User: The target is a beta-lactamase hydrolase-like protein from Rhodobacterales, possibly a single domain of it.

Target sequence: MQITQLDAQTYVGPQISIANLNDLKGLNVKTVVVARPEGETADQTAISEVRDAADALGITVHQIPVVPGNIADADVRAFRAIASEATHPVFACCRSGMRATSLWALSAAEQGQSPDEILRMAKAAGFDLTPLLARLSVNAA

Starting nanobody, numbered sequentially along the chain: EVQLVESGGGLVQTGDSLRLSCAASGSIPFINEMAWFRQAPGKQRELVARVFGSGTTDYADFAKVRFTISRDTAKQTVYLQMSSLRPEDTAVYYCAVDSFFGDYWGQGTQVTVSS

Predicted complex (target, then binder):
Amino acid sequence: MQITQLDAQTYVGPQISIANLNDLKGLNVKTVVVARPEGETADQTAISEVRDAADALGITVHQIPVVPGNIADADVRAFRAIASEATHPVFACCRSGMRATSLWALSAAEQGQSPDEILRMAKAAGFDLTPLLARLSVNAA
Amino acid sequence: EVQLVESGGGLVQTGDSLRLSCAASGSIPFINEMAWFRQAPGKQRELVARVFGSGTTDYADFAKVRFTISRDTAKQTVYLQMSSLRPEDTAVYYCAVDSFFGDYWGQGTQVTVSS
Repeated sequence: MQITQLDAQTYVGPQISIANLNDLKGLNVKTVVVARPEGETADQTAISEVRDAADALGITVHQIPVVPGNIADADVRAFRAIASEATHPVFACCRSGMRATSLWALSAAEQGQSPDEILRMAKAAGFDLTPLLARLSVNAA
Repeated sequence: EVQLVESGGGLVQTGDSLRLSCAASGSIPFINEMAWFRQAPGKQRELVARVFGSGTTDYADFAKVRFTISRDTAKQTVYLQMSSLRPEDTAVYYCAVDSFFGDYWGQGTQVTVSS
């Protein structure tokens, strides 16, 4: 599984598995955000299984059920609230990592980071968020 | 409306090879993942292999040695090279593409491996 660092406090990646939780503990991650609806694909690990295994490792699991192509402002606020209370790095995931990276990007813009810098950081991590540019610009006001 | 179209399935013998192809009928911008799934009779759909926008690949355990995923980014086409096929590989194989704008699924192609 590919775990990619976006910044000092945020990692993103594809759908988490039980084996991935040990990797996250090694990265000092104590918060996981599953940014997809339950049961979206048949290969998706159930959030209850993720939560049970994560609890044993001291990792808190949240769900923000972002539908592909539809990232609501409420989803961004939920992510920001979770990230702002975390004292250790956060791992956010969805099927490929795109929705998770988009949540991070929109949250970062709300916190005043430059849209161009956000797009560059996301691209360095393998995600082309150009479709978000207009929305990032509004949020960065 | 963009559709994914699988091809290359069919009836083969144990030990044979097959190459599956999946092409989009139109442009899908901002593709993040192309993948193959399969569904055998009476079983749930399961991941076979995926390739991310970075070029990084991920395989199910049963596929790691015998199957190879590849893509042609310019043609928006993903391939699955299957070698040393076994009767348990019999399934409908589905192509999937994840993009910024949504998920796309093909209708599937049947692969049948006789003993």

Expert: All the structures and binding changes discussed here are computed predictions, and none is an experimental measurement.

User: What does F100->W do? The binder's F100, in CDR3, rests against the target's M98, P131 and L132.

Expert: It gives a predicted loss, so the starting design stays the parent. The variant has no reliable pose from which to read new contacts. Tryptophan is also aromatic, but its larger ring system may not fit this hydrophobic patch.

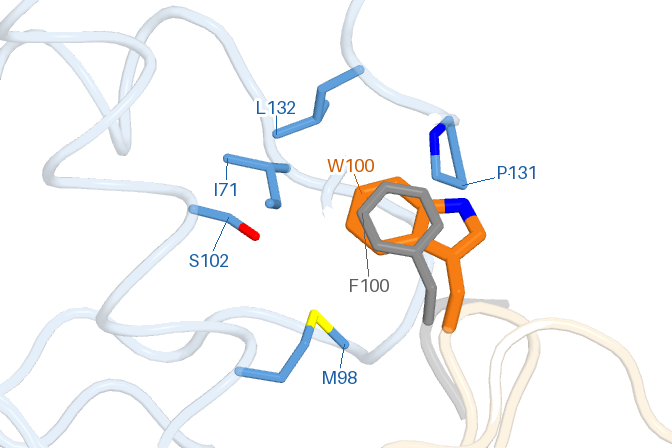
F100->W near the target's I71, M98, S102, P131 and L132, with the old side chain gray, the new one orange and target residues blue. Only one of the repeated predictions is pictured each time, with dashes for its possible hydrogen bonds; a bond that most other predictions lack is treated as absent in the text.

User: How about R50->G in CDR2? That arginine only grazes the target's P14 and R95.

Expert: The design is predicted to bind worse, and its placement becomes uncertain. Such light contacts do not explain the loss. Glycine may loosen the strand, or leave a gap where the arginine supported its neighbours.

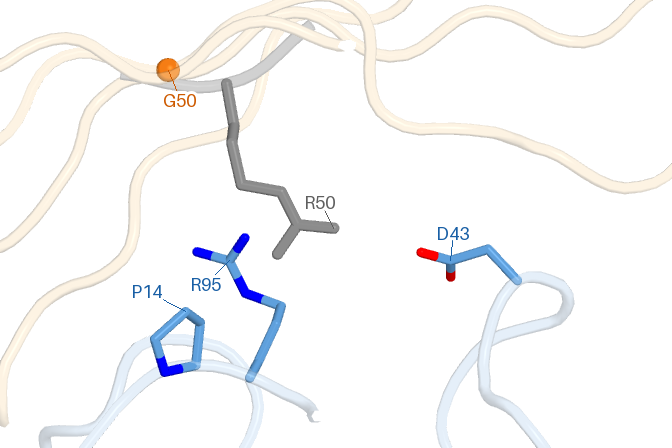
R50->G with the target's P14, D43 and R95.

User: In CDR1, F30 lies against the target's D128, T130 and P131. What happens with F30->I?

Expert: Predicted binding is essentially unchanged, and the parent keeps F30. Isoleucine still meets the target's D128 and P131 but no longer T130. A smaller hydrophobic side chain seems sufficient here.

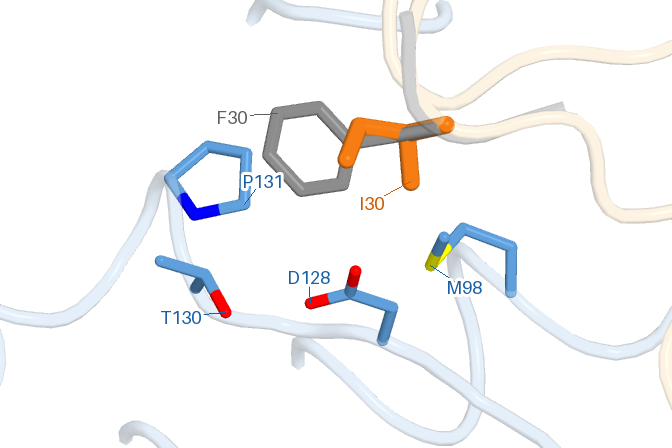
F30->I with the target's M98, D128, T130 and P131.

User: And D98->Y? This CDR3 aspartate sits against the target's R95 and S96, forming a salt bridge with the first and a hydrogen bond with the second.

Expert: That is a predicted loss, with no dependable pose. Tyrosine removes the carboxylate and puts a bulky ring in a polar spot, and either could be responsible.

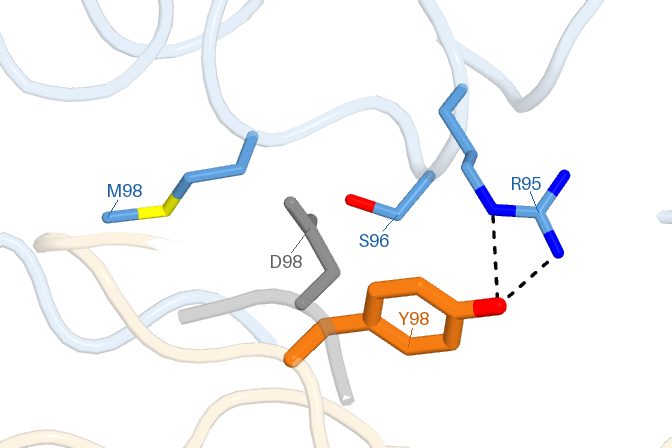
D98->Y with the target's R95, S96 and M98.

User: What about E33->N + D98->G? The binder's E33, in CDR1, and D98 both form salt bridges with the target's R95, and D98 also bonds to the target's S96.

Expert: The pair is predicted to bind worse, and the complex cannot be placed with confidence. Removing both negative charges probably leaves the target's arginine poorly matched, although the two effects cannot be separated.

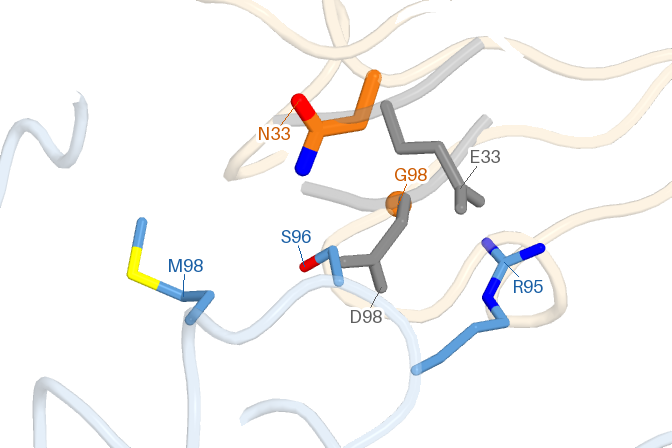
E33->N + D98->G laid onto the parent's pose, with the target's R95, S96 and M98.

User: Suppose only the binder's E33 changes, from its salt bridge with the target's R95. How does E33->W fare?

Expert: A predicted loss follows, again without a trustworthy pose. Tryptophan can stack against arginine in principle, but here it apparently cannot substitute for the charge pair, or is too large.

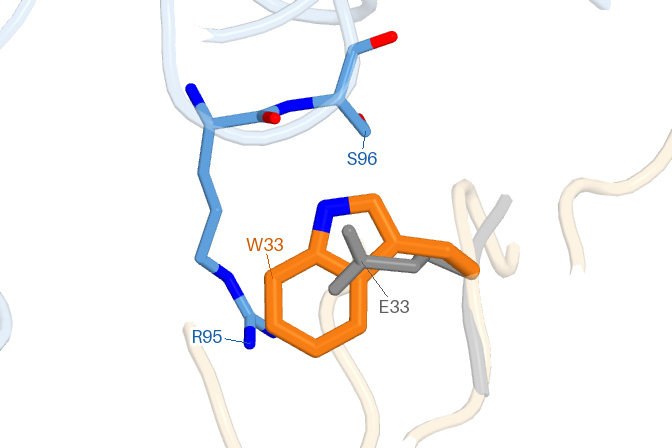
E33->W laid onto the parent's pose, with the target's R95 and S96.

User: Next is F52->S + F101->L. F52 in CDR2 leans on the target's P14, and F101 in CDR3 on its P131.

Expert: This design is predicted to bind worse, with no settled position on the target. Aromatic rings often pack well against proline, and both replacements remove such a ring. That may be the cost, but neither can be blamed individually.

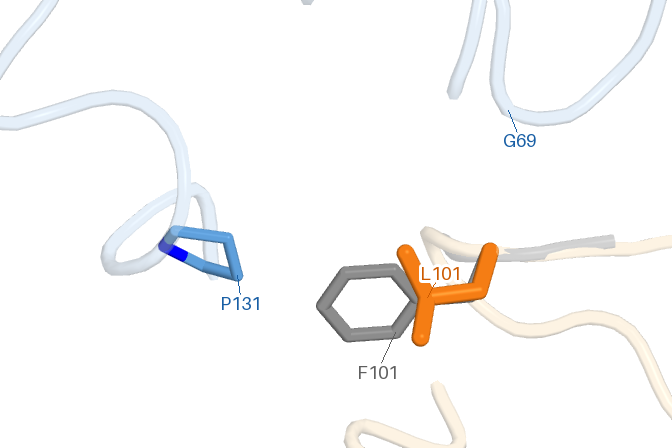
F101->L with the target's G69 and P131.

User: What of N32->H + F101->Y? N32 in CDR1 touches the target's M98, and F101 touches its P131.

Expert: Predicted binding holds about level, so neither replacement is kept. The binder's H32 contacts the target's S96, M98 and F127 and hydrogen-bonds to the backbone of that serine, while Y101 stays on P131. Meanwhile, the binder's D98 loses its salt bridge with the target's R95. The new contacts and the lost one may cancel.

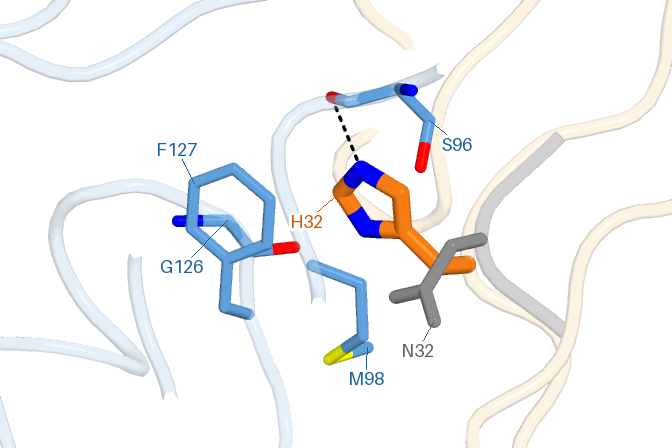
N32->H with the target's S96, M98, G126 and F127.

User: How does E33->Y do, at the glutamate that pairs with the target's R95?

Expert: It is predicted to bind worse and yields no reliable pose. Tyrosine is smaller than tryptophan and offers a hydroxyl, but it is still uncharged. The shared outcome suggests that this position needs its acid.

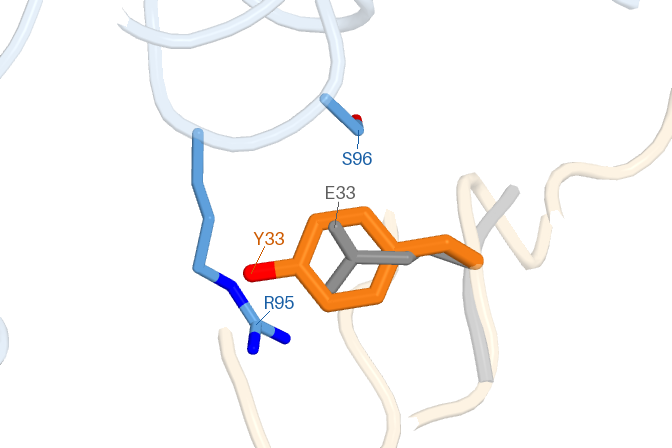
E33->Y laid onto the parent's pose, with the target's R95 and S96.

User: Consider A96->W + D103->F, both in CDR3. A96 just brushes the target's R95. D103 lies against that arginine and forms a salt bridge with it, but is also near the like charge of the target's E40.

Expert: The result is a predicted loss, with the binding position unclear. Any relief from repulsion by the target's E40 seems outweighed by losing the salt bridge, by crowding R95 with large rings, or by both.

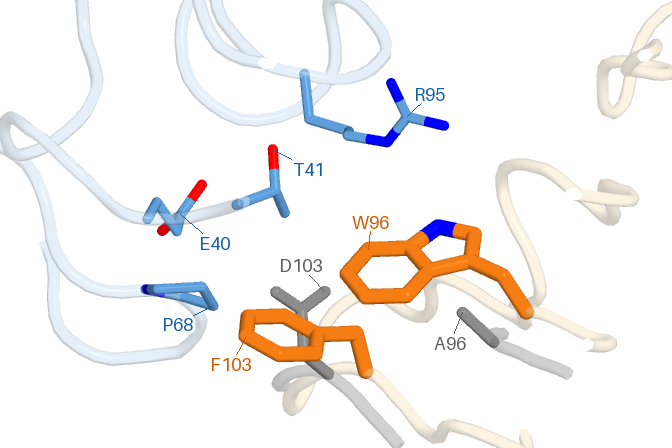
A96->W + D103->F with the target's E40, T41, P68 and R95.

User: And E33->S + D98->G? These are again the acids paired with the target's R95, with D98 also bonded to its S96.

Expert: Here the predicted loss is large, and no dependable pose emerges. Both charges go, as with E33->N + D98->G. Serine is shorter than asparagine and may leave the site emptier, though no contacts are available to confirm that.

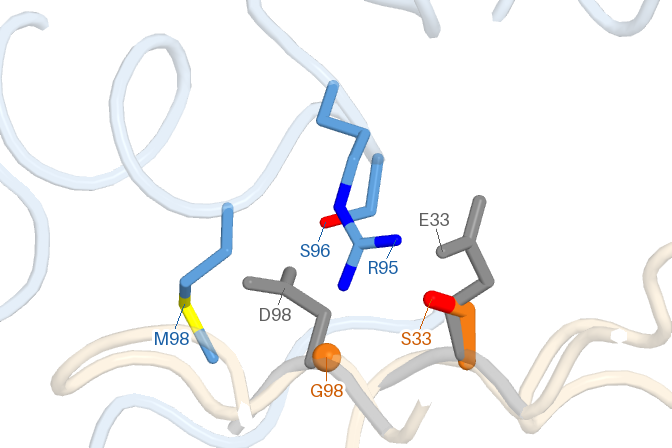
E33->S + D98->G laid onto the parent's pose, with the target's R95, S96 and M98.

User: What comes of N32->Y + S54->H? N32 touches the target's M98, while S54 in CDR2 has no consistent contact.

Expert: This is a predicted gain, and the design becomes the parent with both replacements. The binder's Y32 lies against the target's M98, F127 and D128 and hydrogen-bonds to the backbone of D128. H54 reaches the target's G126. The binder's D98 loses its salt bridge with R95 on the target, but the broader contact plausibly more than compensates. How the credit divides between the replacements is unknown.

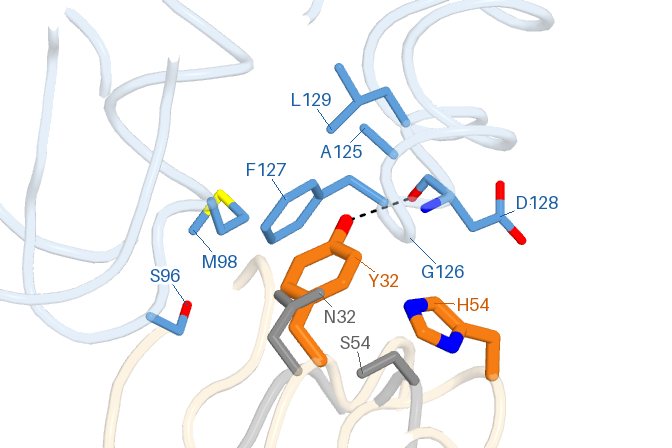
N32->Y + S54->H with the target's S96, M98, A125, G126, F127, D128 and L129.

User: On that parent, what does D98->E do? The aspartate now touches the target's R95 and S96 and hydrogen-bonds to the serine.

Expert: It brings a large predicted gain, and E98 is carried into the new parent. The glutamate keeps the contact with the target's R95 and the hydrogen bond to its S96, without restoring the salt bridge.

The new contacts appear elsewhere. The binder's E33 now packs against the target's R95, and framework residues F37 and L47 meet the target's T41 and D43, respectively, while the binder's W105 leaves T41. The extra methylene may let the nanobody settle into a better position while retaining the hydrogen bond.

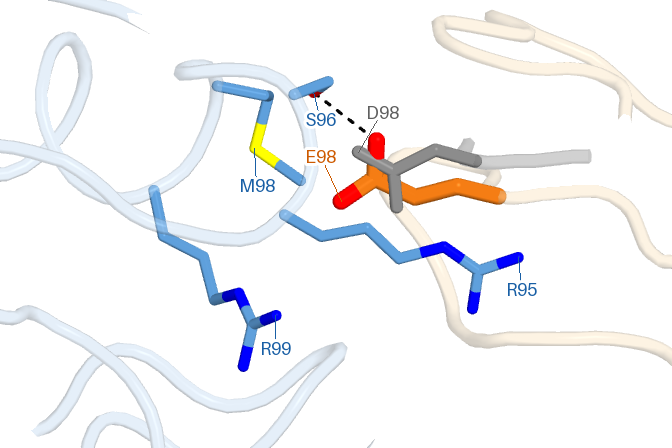
D98->E with the target's R95, S96, M98 and R99.

User: What about E33->Q + T56->N? E33 has its packing and salt bridge with the target's R95, and T56 in CDR2 hydrogen-bonds to the target's Q2.

Expert: The design is predicted to bind far worse, so the parent stands. Q33 only skims the target's R95 and S96, and N56 touches its Q2 without the hydrogen bond. Glutamine has nearly the shape of glutamate, which points to the missing charge and agrees with the other replacements at position 33. The lost bond at position 56 may contribute too.

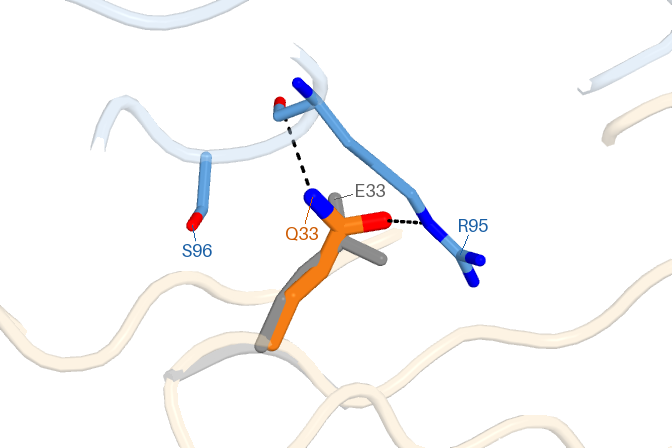
E33->Q with the target's R95 and S96.

User: How does A96->S fare, where the binder's alanine makes only glancing contact with the target's R95?

Expert: It is predicted to bind better and joins the parent. The new serine hydrogen-bonds to the target's R95. A hydroxyl probably gives the arginine another partner while adding little bulk, unlike the tryptophan in A96->W + D103->F.

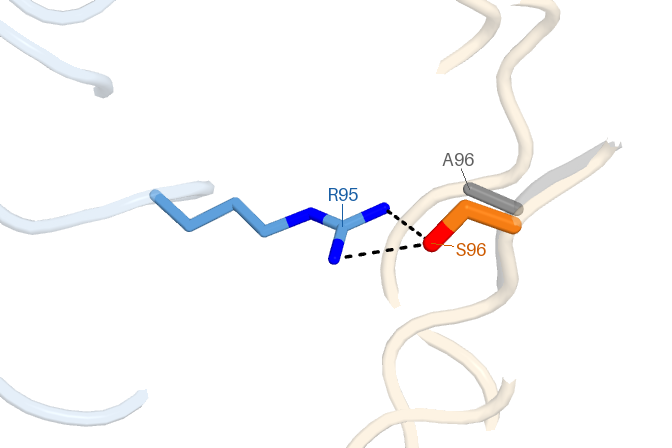
A96->S with the target's R95.

User: And S99->G? That CDR3 serine has only a faint contact with the target's M98.

Expert: There is no real predicted change, and the parent retains S99. Glycine makes the same faint contact, so the serine side chain seems to contribute little.

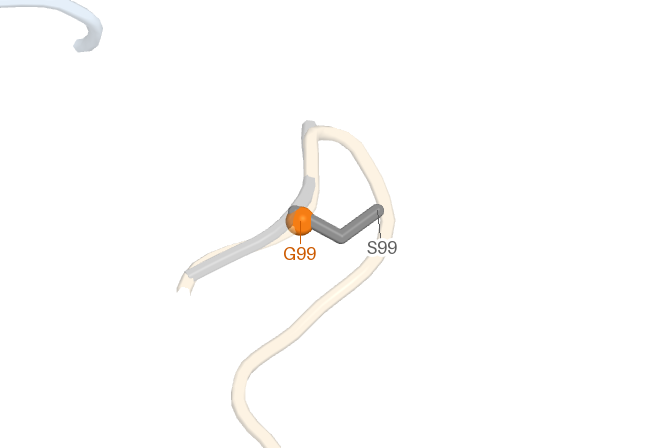
S99->G, with no target residue close enough to be drawn.

User: What happens with Y32->R? The binder's tyrosine rests on the target's M98 and hydrogen-bonds to the backbone of its D128.

Expert: A large predicted loss results, and Y32 stays. Arginine touches the target's S96, M98 and F127, but the backbone hydrogen bond is gone. Further away, the binder's F37 loses the target's T41 and A42, and L47 loses D43, which suggests that the whole nanobody shifts. A flexible, charged side chain likely suits this partly hydrophobic surface less well than a ring does.

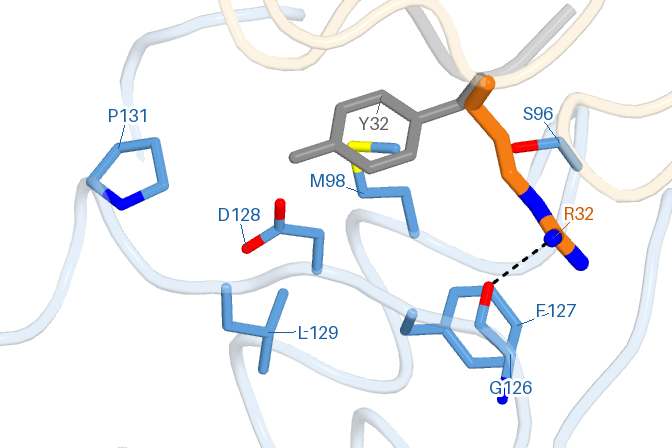
Y32->R with the target's S96, M98, G126, F127, D128, L129 and P131.

User: What about E98->P + F100->P? E98 touches the target's R95 and hydrogen-bonds to its S96, and F100 sits among the target's I71, M98, P131 and L132.

Expert: This design is predicted to bind much worse, with no credible pose, and the parent is unchanged. The replacements remove a polar anchor and a hydrophobic one together. Prolines also restrict the backbone and could distort CDR3, so no single cause can be picked out.

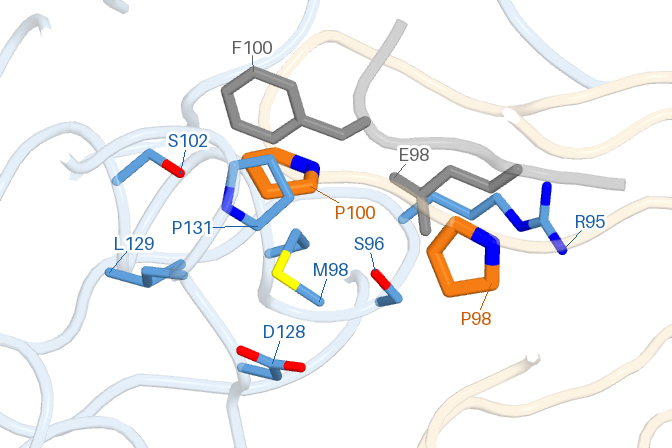
E98->P + F100->P with the target's R95, S96, M98, S102, D128, L129 and P131.

User: Which design comes out best overall?

Expert: It is the one carrying N32->Y + S54->H + A96->S + D98->E. It is predicted to bind far better than the starting nanobody, and its interface is modelled with confidence.

Final sequence: EVQLVESGGGLVQTGDSLRLSCAASGSIPFIYEMAWFRQAPGKQRELVARVFGHGTTDYADFAKVRFTISRDTAKQTVYLQMSSLRPEDTAVYYCSVESFFGDYWGQGTQVTVSS

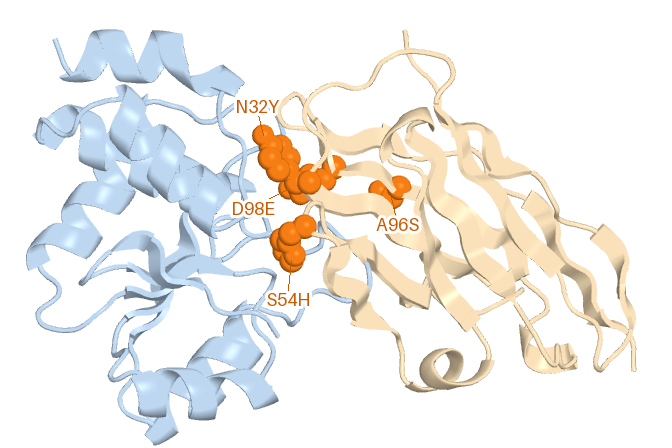
The whole final complex, with the target pale blue, the binder pale orange and the side chains that differ from the start as orange spheres.

User: What does this target want from a binder?

Expert: The predictions favor acids and a small hydrogen-bonding residue around the target's R95. The binder's E33 and D103 form salt bridges with it, and a serine at binder position 96 adds a hydrogen bond. At position 98, glutamate is preferred to aspartate, lying against the arginine and bonding to the target's S96.

They also favor aromatic rings on the neighbouring hydrophobic surface: F100 against the target's I71, M98, P131 and L132, and Y32 against its M98, with a bond to the D128 backbone. Binder position 30 accepts isoleucine, and position 99 accepts glycine.

Around this core, the final model has the binder's F52 on the target's P14 and S96, and H54 and T56 bonded to its Q2. The binder's F37, R45 and L47 cover the target's T41 to D43, and R50 forms a salt bridge with D43. Most of these have no isolated test.

The predictions argue against removing the acids at binder positions 33 and 98, and against tryptophan at 100, arginine at 32 and glycine at 50. Judged only as pairs, large rings at 96 and 103, loss of the rings at 52 and 101, and prolines at 98 and 100 are also disfavored.